# Notebook: a helical minibinder on the strand surface of a bactofilin

This site poses a mixed chemical problem. The target offers a surface built mostly from β-strands, where greasy side chains sit beside backbone groups that can still form hydrogen bonds. A binder has to cover the greasy parts without leaving those polar groups unsatisfied, and has to do so with helices, whose side chains must fit closely against a fairly flat face.

The target is a bactofilin family protein from Marinilabiliaceae; bactofilins are bacterial proteins that assemble into cytoskeletal filaments. The binder is a 94-residue helical minibinder.

Target sequence: MKNAEIESRLPNMIGPGTKIVGNIETNGDIRIDGNIEGNINSKGKVVVGNNGFVKGEIICSNAEISGTVSGKMAITELLSLKASSKVNGDIKSGKLSIEPGALFSGTCAMGNQAPSGAQVAAGASAEAAKKN

Starting design: SSLKELLAKLRGELKGYSEEEKETMIKLGEANYNGQKQKFKGMSKEEAREYAKKQIEKYIEKLKSPEEYKGPSEAFIKFQKEVIKELLKEKLSQ

A model of the two together, with the target as the first chain:
Amino acid sequence: MKNAEIESRLPNMIGPGTKIVGNIETNGDIRIDGNIEGNINSKGKVVVGNNGFVKGEIICSNAEISGTVSGKMAITELLSLKASSKVNGDIKSGKLSIEPGALFSGTCAMGNQAPSGAQVAAGASAEAAKKN
Amino acid sequence: SSLKELLAKLRGELKGYSEEEKETMIKLGEANYNGQKQKFKGMSKEEAREYAKKQIEKYIEKLKSPEEYKGPSEAFIKFQKEVIKELLKEKLSQ
């Protein structure tokens, strides 16, 4: 019963000293200040704090990275790389915001399929003519 | 070459994109250069050779797959290859 409804109303927060090996799925926002190995699928915003560490995939609408991410990020709207961020792996996002000091090593698979404007209509589903 | 020269070349590959899009890609390029430079600092010359070889092979493999690298991604992959080559050259000359 009982406390499921209360838990769904609370913000999701993974504190320092917590390690999760596995997948996280949530309808809400999540802040990670601990260590995650696996996939994070959120319908909202994912925040990786200064001391947060994620190894695996992050799929969400918006992300703010202040800590370390190793793996893939598929962000449908805005990915914000703060000055303390360290990212190694593939990035795909609608828009990027990058503070001076951010470190990036790895490959870039940008979601910019065409010059300005087309991305809004083209989204992840808008492969033109064929499969592509 | 310097970071300035590499970024100028990247910007030249982005003709037809808005100034906002170009600025975003340039900032990502700076982040990439700085991230790779920090990584190379922690390597021996032999480790740097092996790392650079694996990175370049990965980039070449991505360029063989024609679908997801067109446009900004292709230009950025070319930039990343040049960053690796430049940082390796710098490491080996120390």

Nothing below was measured. The structures are models, and each effect on binding is a computational call that rests on how a structure prediction model scored the interface.

On the target, the greasy part of the site includes Leu96, Ile98, Leu103, Phe104, Cys108 and Met110, with the small or polar residues Ser97, Ser105, Gly106 and Thr107 among them. In the starting model, binder helix 2 lay over much of this surface: Leu28 covered Leu96, Ile98, Phe104 and Cys108, while Ala31 and Asn32 hydrogen-bonded to the backbone of Phe104. Helix 4 added Phe76 against Phe104 and Cys108, with Ser73 and Gln80 hydrogen-bonding to the backbones of Met110 and Gly106. Helix 3 touched Thr107 through Tyr59 and Lys62.

1. The first variant, S73F, put a large aromatic ring in place of a small polar side chain near the start of binder helix 4. The substitution was predicted to be deleterious, and the starting design remained the running best. Ser73 had hydrogen-bonded to the backbone of target Met110. Phe73 instead lay against Met110 and Gln113, and binder Gln36 picked up a contact with Ser105. The likely reason is that phenylalanine cannot replace the lost hydrogen bond.

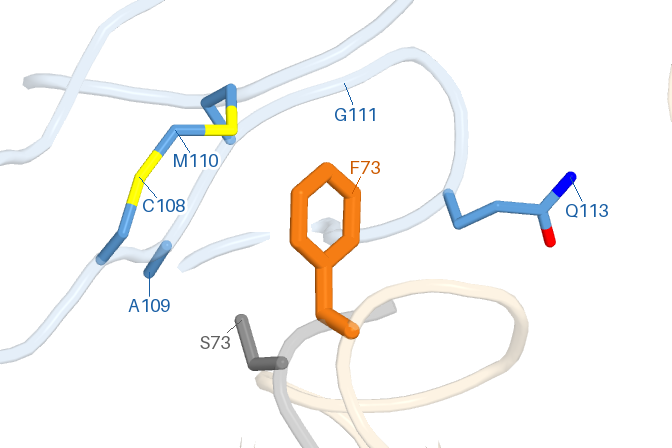
S73F in close-up, with the old side chain gray, the new one orange and target residues including Met110 and Gln113 blue. Throughout, dashed lines are the polar contacts of just the one model drawn; the text follows the consensus of the predictions, so the two can differ.

2. Variant A31F enlarged a small residue in the middle of binder helix 2. It was predicted to be strongly deleterious against the running best, which stayed unchanged. Ala31 sat close to the target, its backbone hydrogen-bonded to the backbone of Phe104. With Phe31 the model found no reliable placement for the binder, so no new contacts can be read. A plausible inference is that the ring was too bulky for so close an approach.

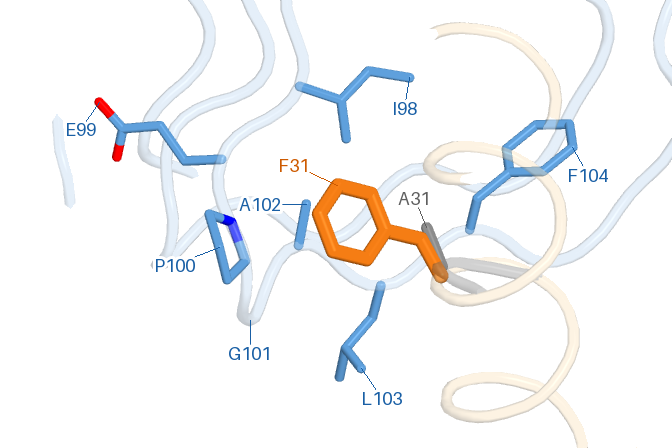
A31F laid onto the earlier design's pose, near target residues Ala102, Leu103 and Phe104.

3. T24E/G35A changed two positions on binder helix 2, and the pair was predicted to be beneficial, so it became the running best. Thr24 had rested on target Leu96. Glu24 touched Leu96 and Ser97, and its side chain also hydrogen-bonded to the backbone of Ile98. Farther along the helix, Gly35 had made only marginal contact with Leu103 and Phe104, whereas Ala35 sat firmly against both. The binder also shifted in its pose. Added polar and nonpolar contacts may both have helped, but the two substitutions arrived together and their shares cannot be separated.

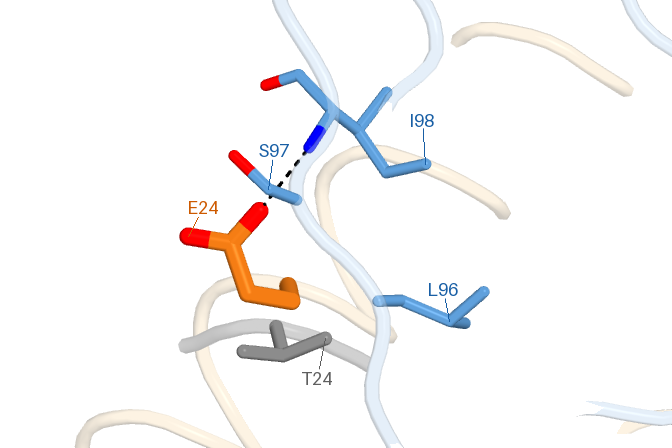
The T24E substitution in close-up, with target residues Leu96, Ser97 and Ile98.

4. A35S, which added a hydroxyl group to the alanine just gained, was predicted to be beneficial in its turn and was carried forward in the running best. The contacts do not explain why. Ser35 touched target Leu103 and Phe104 just as Ala35 had, and the one recorded difference elsewhere was a loss, of binder Ser73's contact with Ala109.

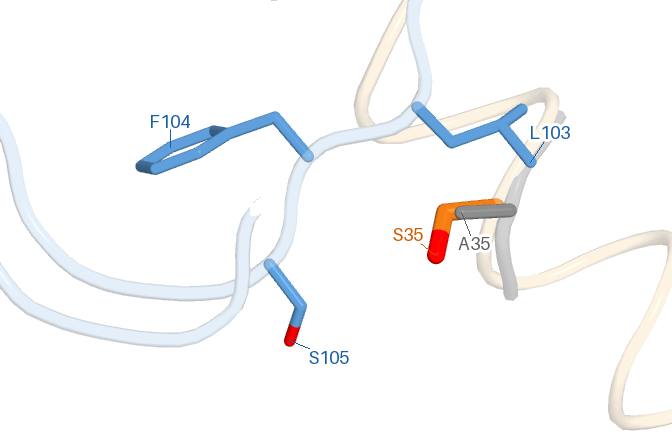
A35S in close-up, beside target residues Leu103, Phe104 and Ser105.

5. In variant E21L, a charged residue on binder helix 2 became a greasy one. The substitution was predicted to be strongly deleterious, and the running best was kept. Glu21 had lain against target Met110, a contact that leucine might have been expected to suit. Instead the modelled complex lost its dependable pose. Losing the negative charge is a possible cause, though without a trustworthy pose the contacts cannot confirm it.

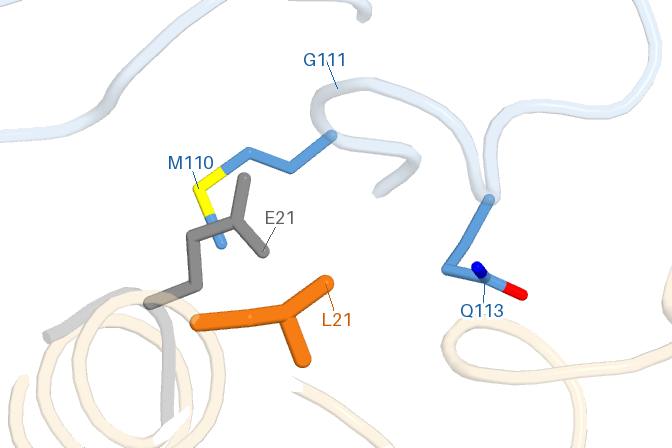
E21L laid onto the earlier design's pose, near target residues Met110, Gly111 and Gln113.

6. Q80M exchanged a polar side chain on binder helix 4 for a nonpolar one of similar length. Its predicted effect was strongly deleterious, and the running best did not change. The side chain of Gln80 had hydrogen-bonded to the backbone of target Gly106. Met80 still reached the same area, touching Gly106 and Thr107, but could not make that bond. The inference is that polarity mattered more here than added greasy contact.

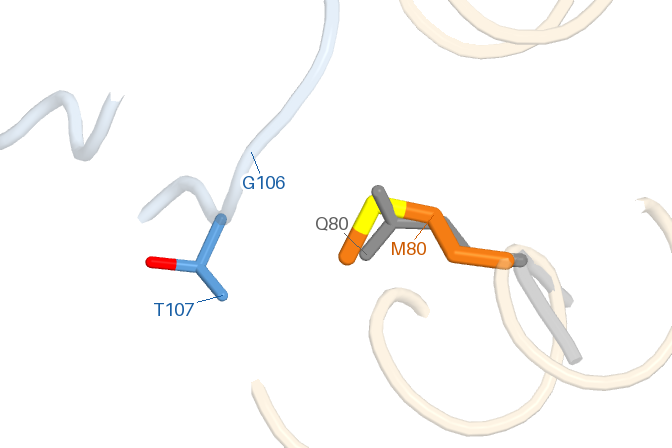
Q80M in close-up, with target residues Gly106 and Thr107.

7. With L28F, an aromatic ring replaced leucine at the greasy center of binder helix 2. This was predicted to be strongly deleterious, and the running best stood. Leu28 had been in contact with target Ile98, Phe104 and Cys108. Phe28 is just as greasy, yet the model could no longer dock the binder with confidence. Since both residues are nonpolar, the larger size of the ring is the likelier problem.

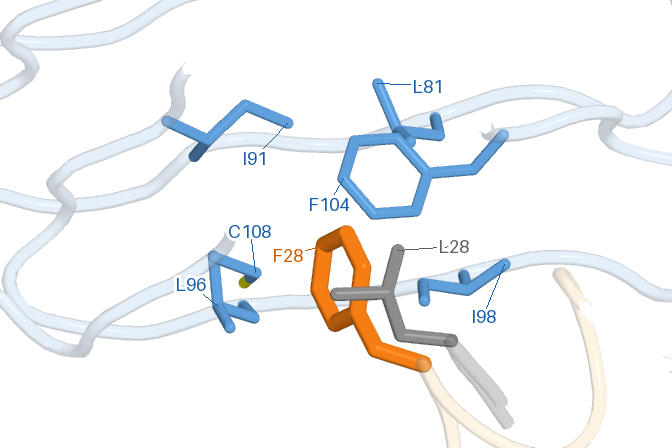
L28F in close-up, among target residues including Ile98, Phe104 and Cys108.

8. Variant E24Y tested an aromatic residue at the position that had become glutamate. The substitution was predicted to be strongly deleterious, so Glu24 was retained in the running best. Glu24 had touched target Leu96 and Ser97 and hydrogen-bonded to the backbone of Ile98. Tyr24 left the model without a convincing arrangement of the two proteins. Tyrosine is bulkier and lacks the negative charge; either difference could be responsible.

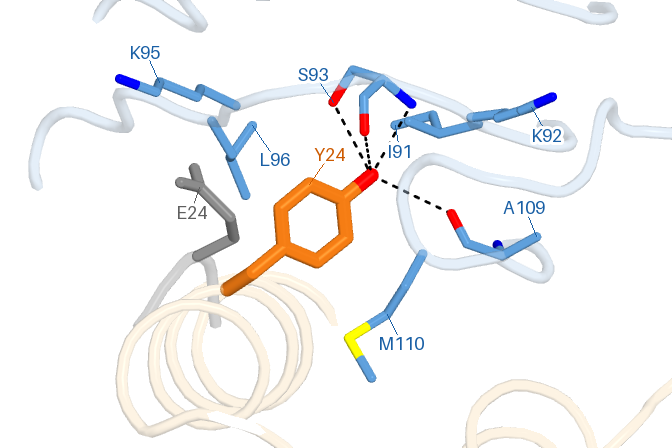
E24Y in close-up, near target residues including Lys95, Leu96 and Met110.

9. E21L/E24K removed both of these acidic side chains from binder helix 2, one becoming greasy and the other positively charged. Together they were predicted to be strongly deleterious, and the running best was unchanged. Glu21 had rested on target Met110, while Glu24 had touched Leu96 and Ser97 and bonded to the backbone of Ile98. Neither new side chain could be placed reliably. E21L had already fared this badly alone, so the variant says little about lysine at position 24.

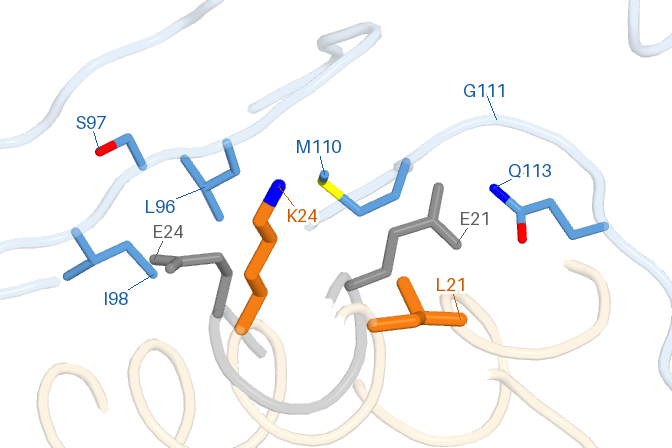
E21L and E24K in close-up, with target residues including Leu96, Ile98 and Met110.

10. K27L took a positive charge off binder helix 2. Although leucine looks suited to a greasy neighbor, the substitution was predicted to be strongly deleterious and was not carried forward; the running best kept Lys27. Both the old and the new side chain touched target Ile98, so the listed contacts do not account for the drop. The lost charge is one possible factor, but no charged partner on the target was recorded.

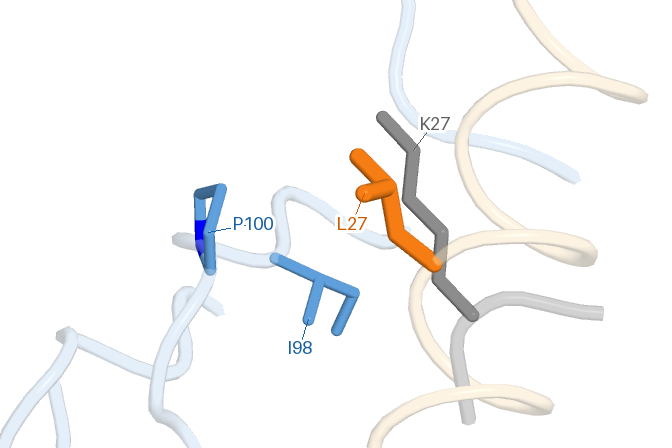
K27L in close-up, near target residues Ile98 and Pro100.

11. P72N replaced proline with a polar residue near the start of binder helix 4. It was predicted to be beneficial and joined the running best. Neither Pro72 nor Asn72 held a steady contact with the target, so the interface gives no direct explanation. An effect on the binder's own shape is possible, but the contacts cannot show it.

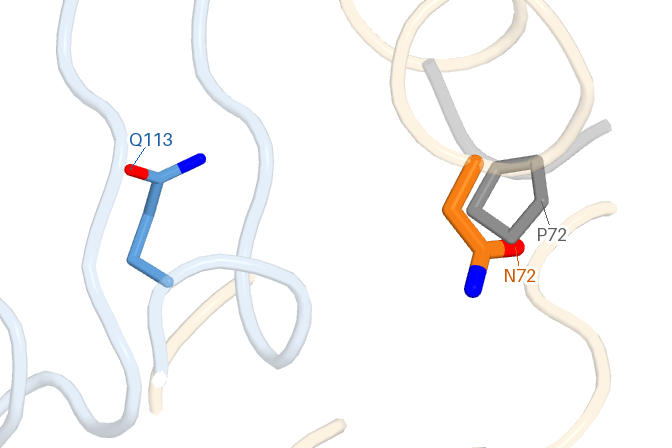
P72N in close-up, with target residue Gln113.

12. For E21P, proline took the place of glutamate on binder helix 2. The prediction was strongly deleterious, and the running best remained as it was. Pro21 still touched target Met110, as Glu21 had. Nearby, the side chain of Asn72 gained a hydrogen bond to the backbone of Met110, while Tyr17 lost its own bond to that backbone. Proline removes the negative charge and also tends to disrupt helices, so it probably suits this position poorly on more than one count.

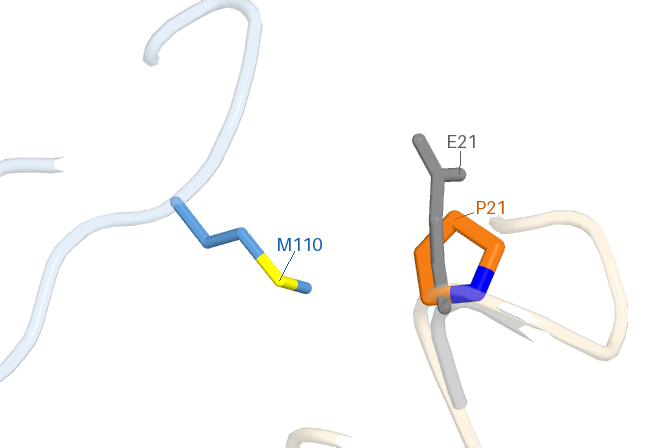
E21P, with the old binder laid onto the new pose, near target residue Met110.

13. Y69I replaced an aromatic residue in the loop before binder helix 4 and was predicted to be neutral. The running best kept its tyrosine. Tyr69 had touched target Thr107, a contact Ile69 did not hold, while Glu24 gained one with Ser97. The prediction therefore suggests that the Thr107 contact from this loop was not essential.

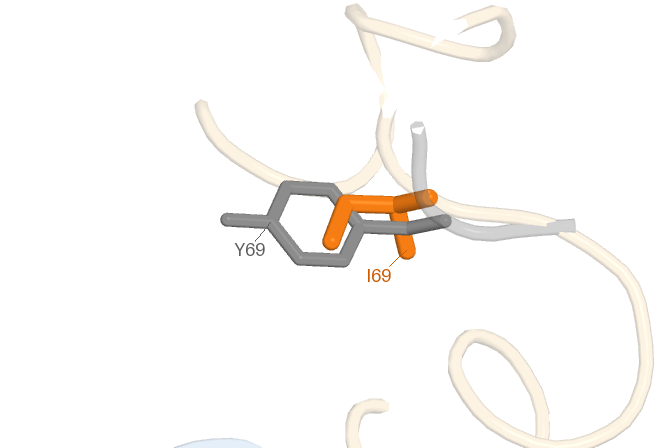
Y69I in close-up, with the old binder laid onto the new pose and no target residue near enough to be drawn.

14. Y17M/K62I changed the loop before binder helix 2 and a position on helix 3. The combination was predicted to be deleterious, leaving the running best in place. Tyr17 had both touched target Met110 and hydrogen-bonded to its backbone; Met17 kept only the touch. Lys62 had lain against Thr107, where Ile62 made little contact, and the bond between binder Gln36 and Ser105 also disappeared. The loss of Tyr17's hydrogen bond is a reasonable suspect, but the pair does not isolate it.

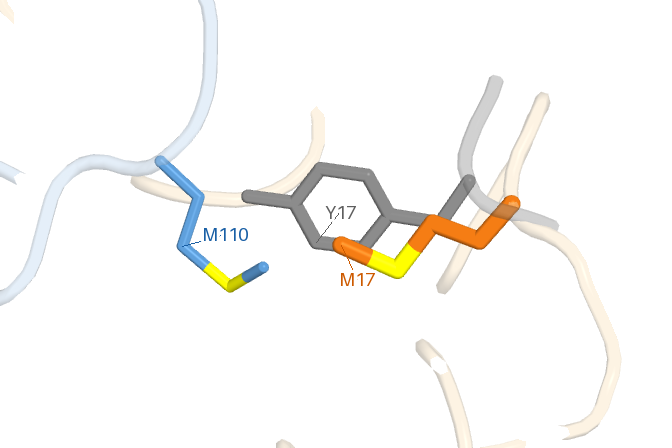
The Y17M substitution in close-up, with target residue Met110.

15. Q36A trimmed a polar side chain on binder helix 2 down to a methyl group. Predicted to be neutral, it did not displace the running best. Gln36 had hydrogen-bonded to target Ser105, and Ala36 had no steady contact at all. That bond thus appeared to add little by itself, perhaps because it lay between side chains that could otherwise bond to water.

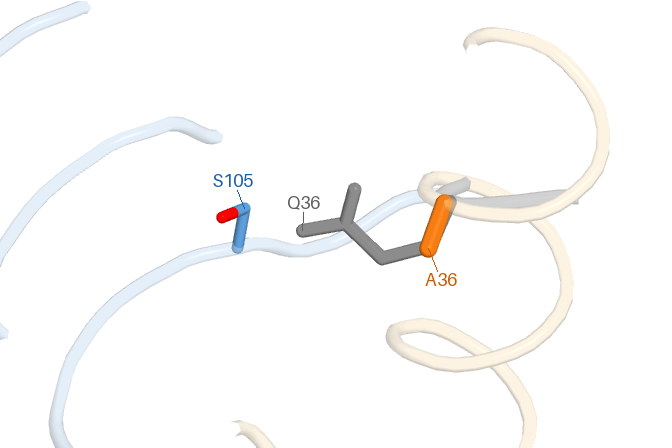
Q36A in close-up, with target residue Ser105.

16. Y17E/E24D altered the loop before binder helix 2 and the acidic position on that helix. The pair was predicted to be strongly deleterious, and the running best stayed put. Tyr17 had contacted target Met110 and bonded to its backbone, but Glu17 held no steady contact. Glu24 had touched Leu96 and bonded to the backbone of Ile98, whereas Asp24 only grazed those residues. The pose moved, and contacts from Glu21, Gln36 and Tyr69 were lost as well. Aspartate's shorter side chain may have failed to reach, though the blame cannot be divided between the substitutions.

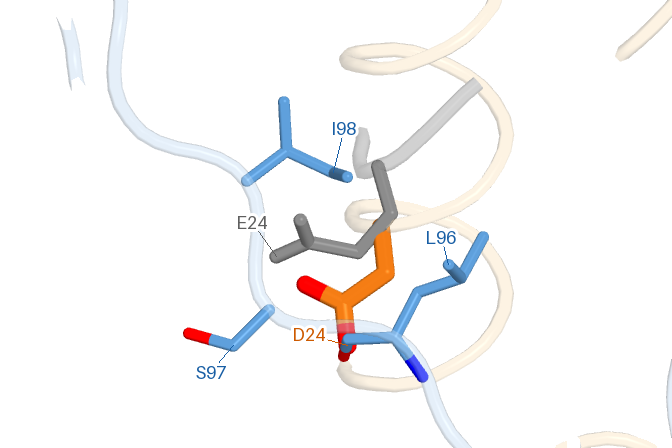
The E24D substitution in close-up, with target residues Leu96, Ser97 and Ile98.

17. S35M/Q80Y placed larger side chains on binder helices 2 and 4. Together they were predicted to be strongly deleterious, and the running best held. Ser35 had touched target Leu103; Met35 spread over Leu103, Phe104 and Ser105. Tyr80 kept a hydrogen bond to the backbone of Gly106, as Gln80 had, and added packing there. Yet the pose shifted, and Gln36, Lys62 and Tyr69 all lost their contacts. Extra bulk may have pushed the helices out of place, but which substitution did so is unknown.

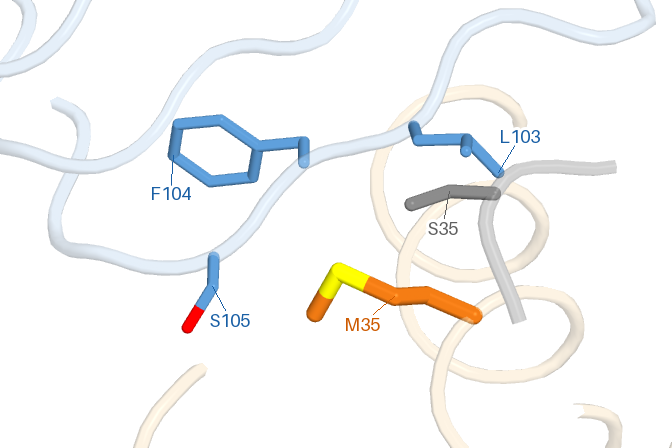
The S35M substitution in close-up, with target residues Leu103, Phe104 and Ser105.

18. E21D shortened the acidic side chain on binder helix 2 while keeping its charge, and it was predicted to be neutral. The running best retained Glu21. Glu21 had lain against target Met110; Asp21 touched Met110 too and formed a salt bridge with Lys95, while Glu24 gained a contact with Ser97. Set beside the leucine and proline variants, this result fits a preference for negative charge at position 21, though the new salt bridge brought no predicted gain.

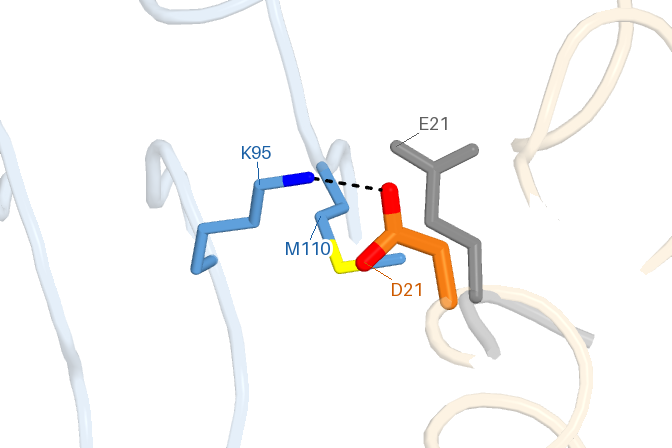
E21D in close-up, with target residues Lys95 and Met110.

The best design overall was therefore the one reached with P72N. It differed from the start by T24E, G35S and P72N, which together were predicted to be strongly beneficial, with the interface modelled confidently.

Final design: SSLKELLAKLRGELKGYSEEEKEEMIKLGEANYNSQKQKFKGMSKEEAREYAKKQIEKYIEKLKSPEEYKGNSEAFIKFQKEVIKELLKEKLSQ

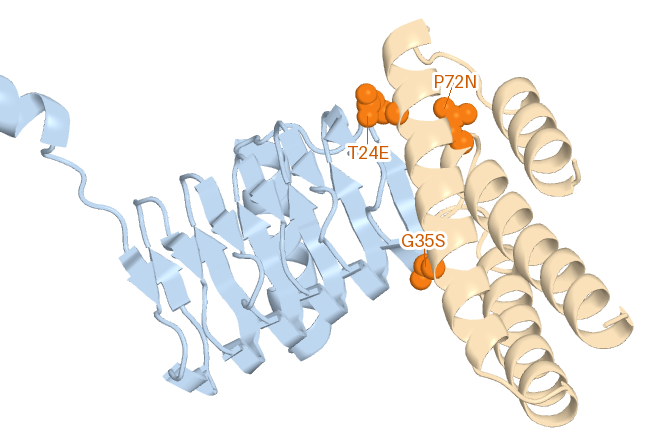
The whole final complex, with the target pale blue, the binder pale orange and the side chains that differ from the start as orange spheres.

What this target wants from a binder, as far as the predictions go, is a closely fitted helix 2 with polar side chains at its margins. At the center, they favored leucine at position 28 against Ile98, Phe104 and Cys108, and small alanine at position 31, where the backbones meet at Phe104; phenylalanine was strongly disfavored at both. Position 35, beside Leu103, favored serine over alanine. Methionine there appeared only in a losing pair, so caution about bulk is reasonable but unproven.

Greasy target neighbors did not mean that every binder residue should be greasy. The predictions favored an acidic residue at position 21, with glutamate and aspartate about equal, and lysine at position 27 over leucine. Glutamate at position 24 could reach the backbone of Ile98 and was clearly preferred to tyrosine; the cases against lysine and aspartate there remain confounded by their partner substitutions.

Hydrogen bonds to the target's backbone were also worth keeping. Serine at position 73 and glutamine at position 80 were each favored over a nonpolar replacement, and tyrosine at position 17 probably belongs with them, though it was only ever changed alongside another residue. By contrast, the contacts of Gln36 with Ser105 and Tyr69 with Thr107 looked dispensable. Asn32 and Phe76 also made central contacts, but neither was varied, so their importance is only inferred. Asparagine at position 72 was favored over proline for reasons the interface does not reveal.

The things to avoid, then, are large rings where helix 2 lies closest to the target, and greasy substitutions that give up a charge or a backbone hydrogen bond merely to gain contact.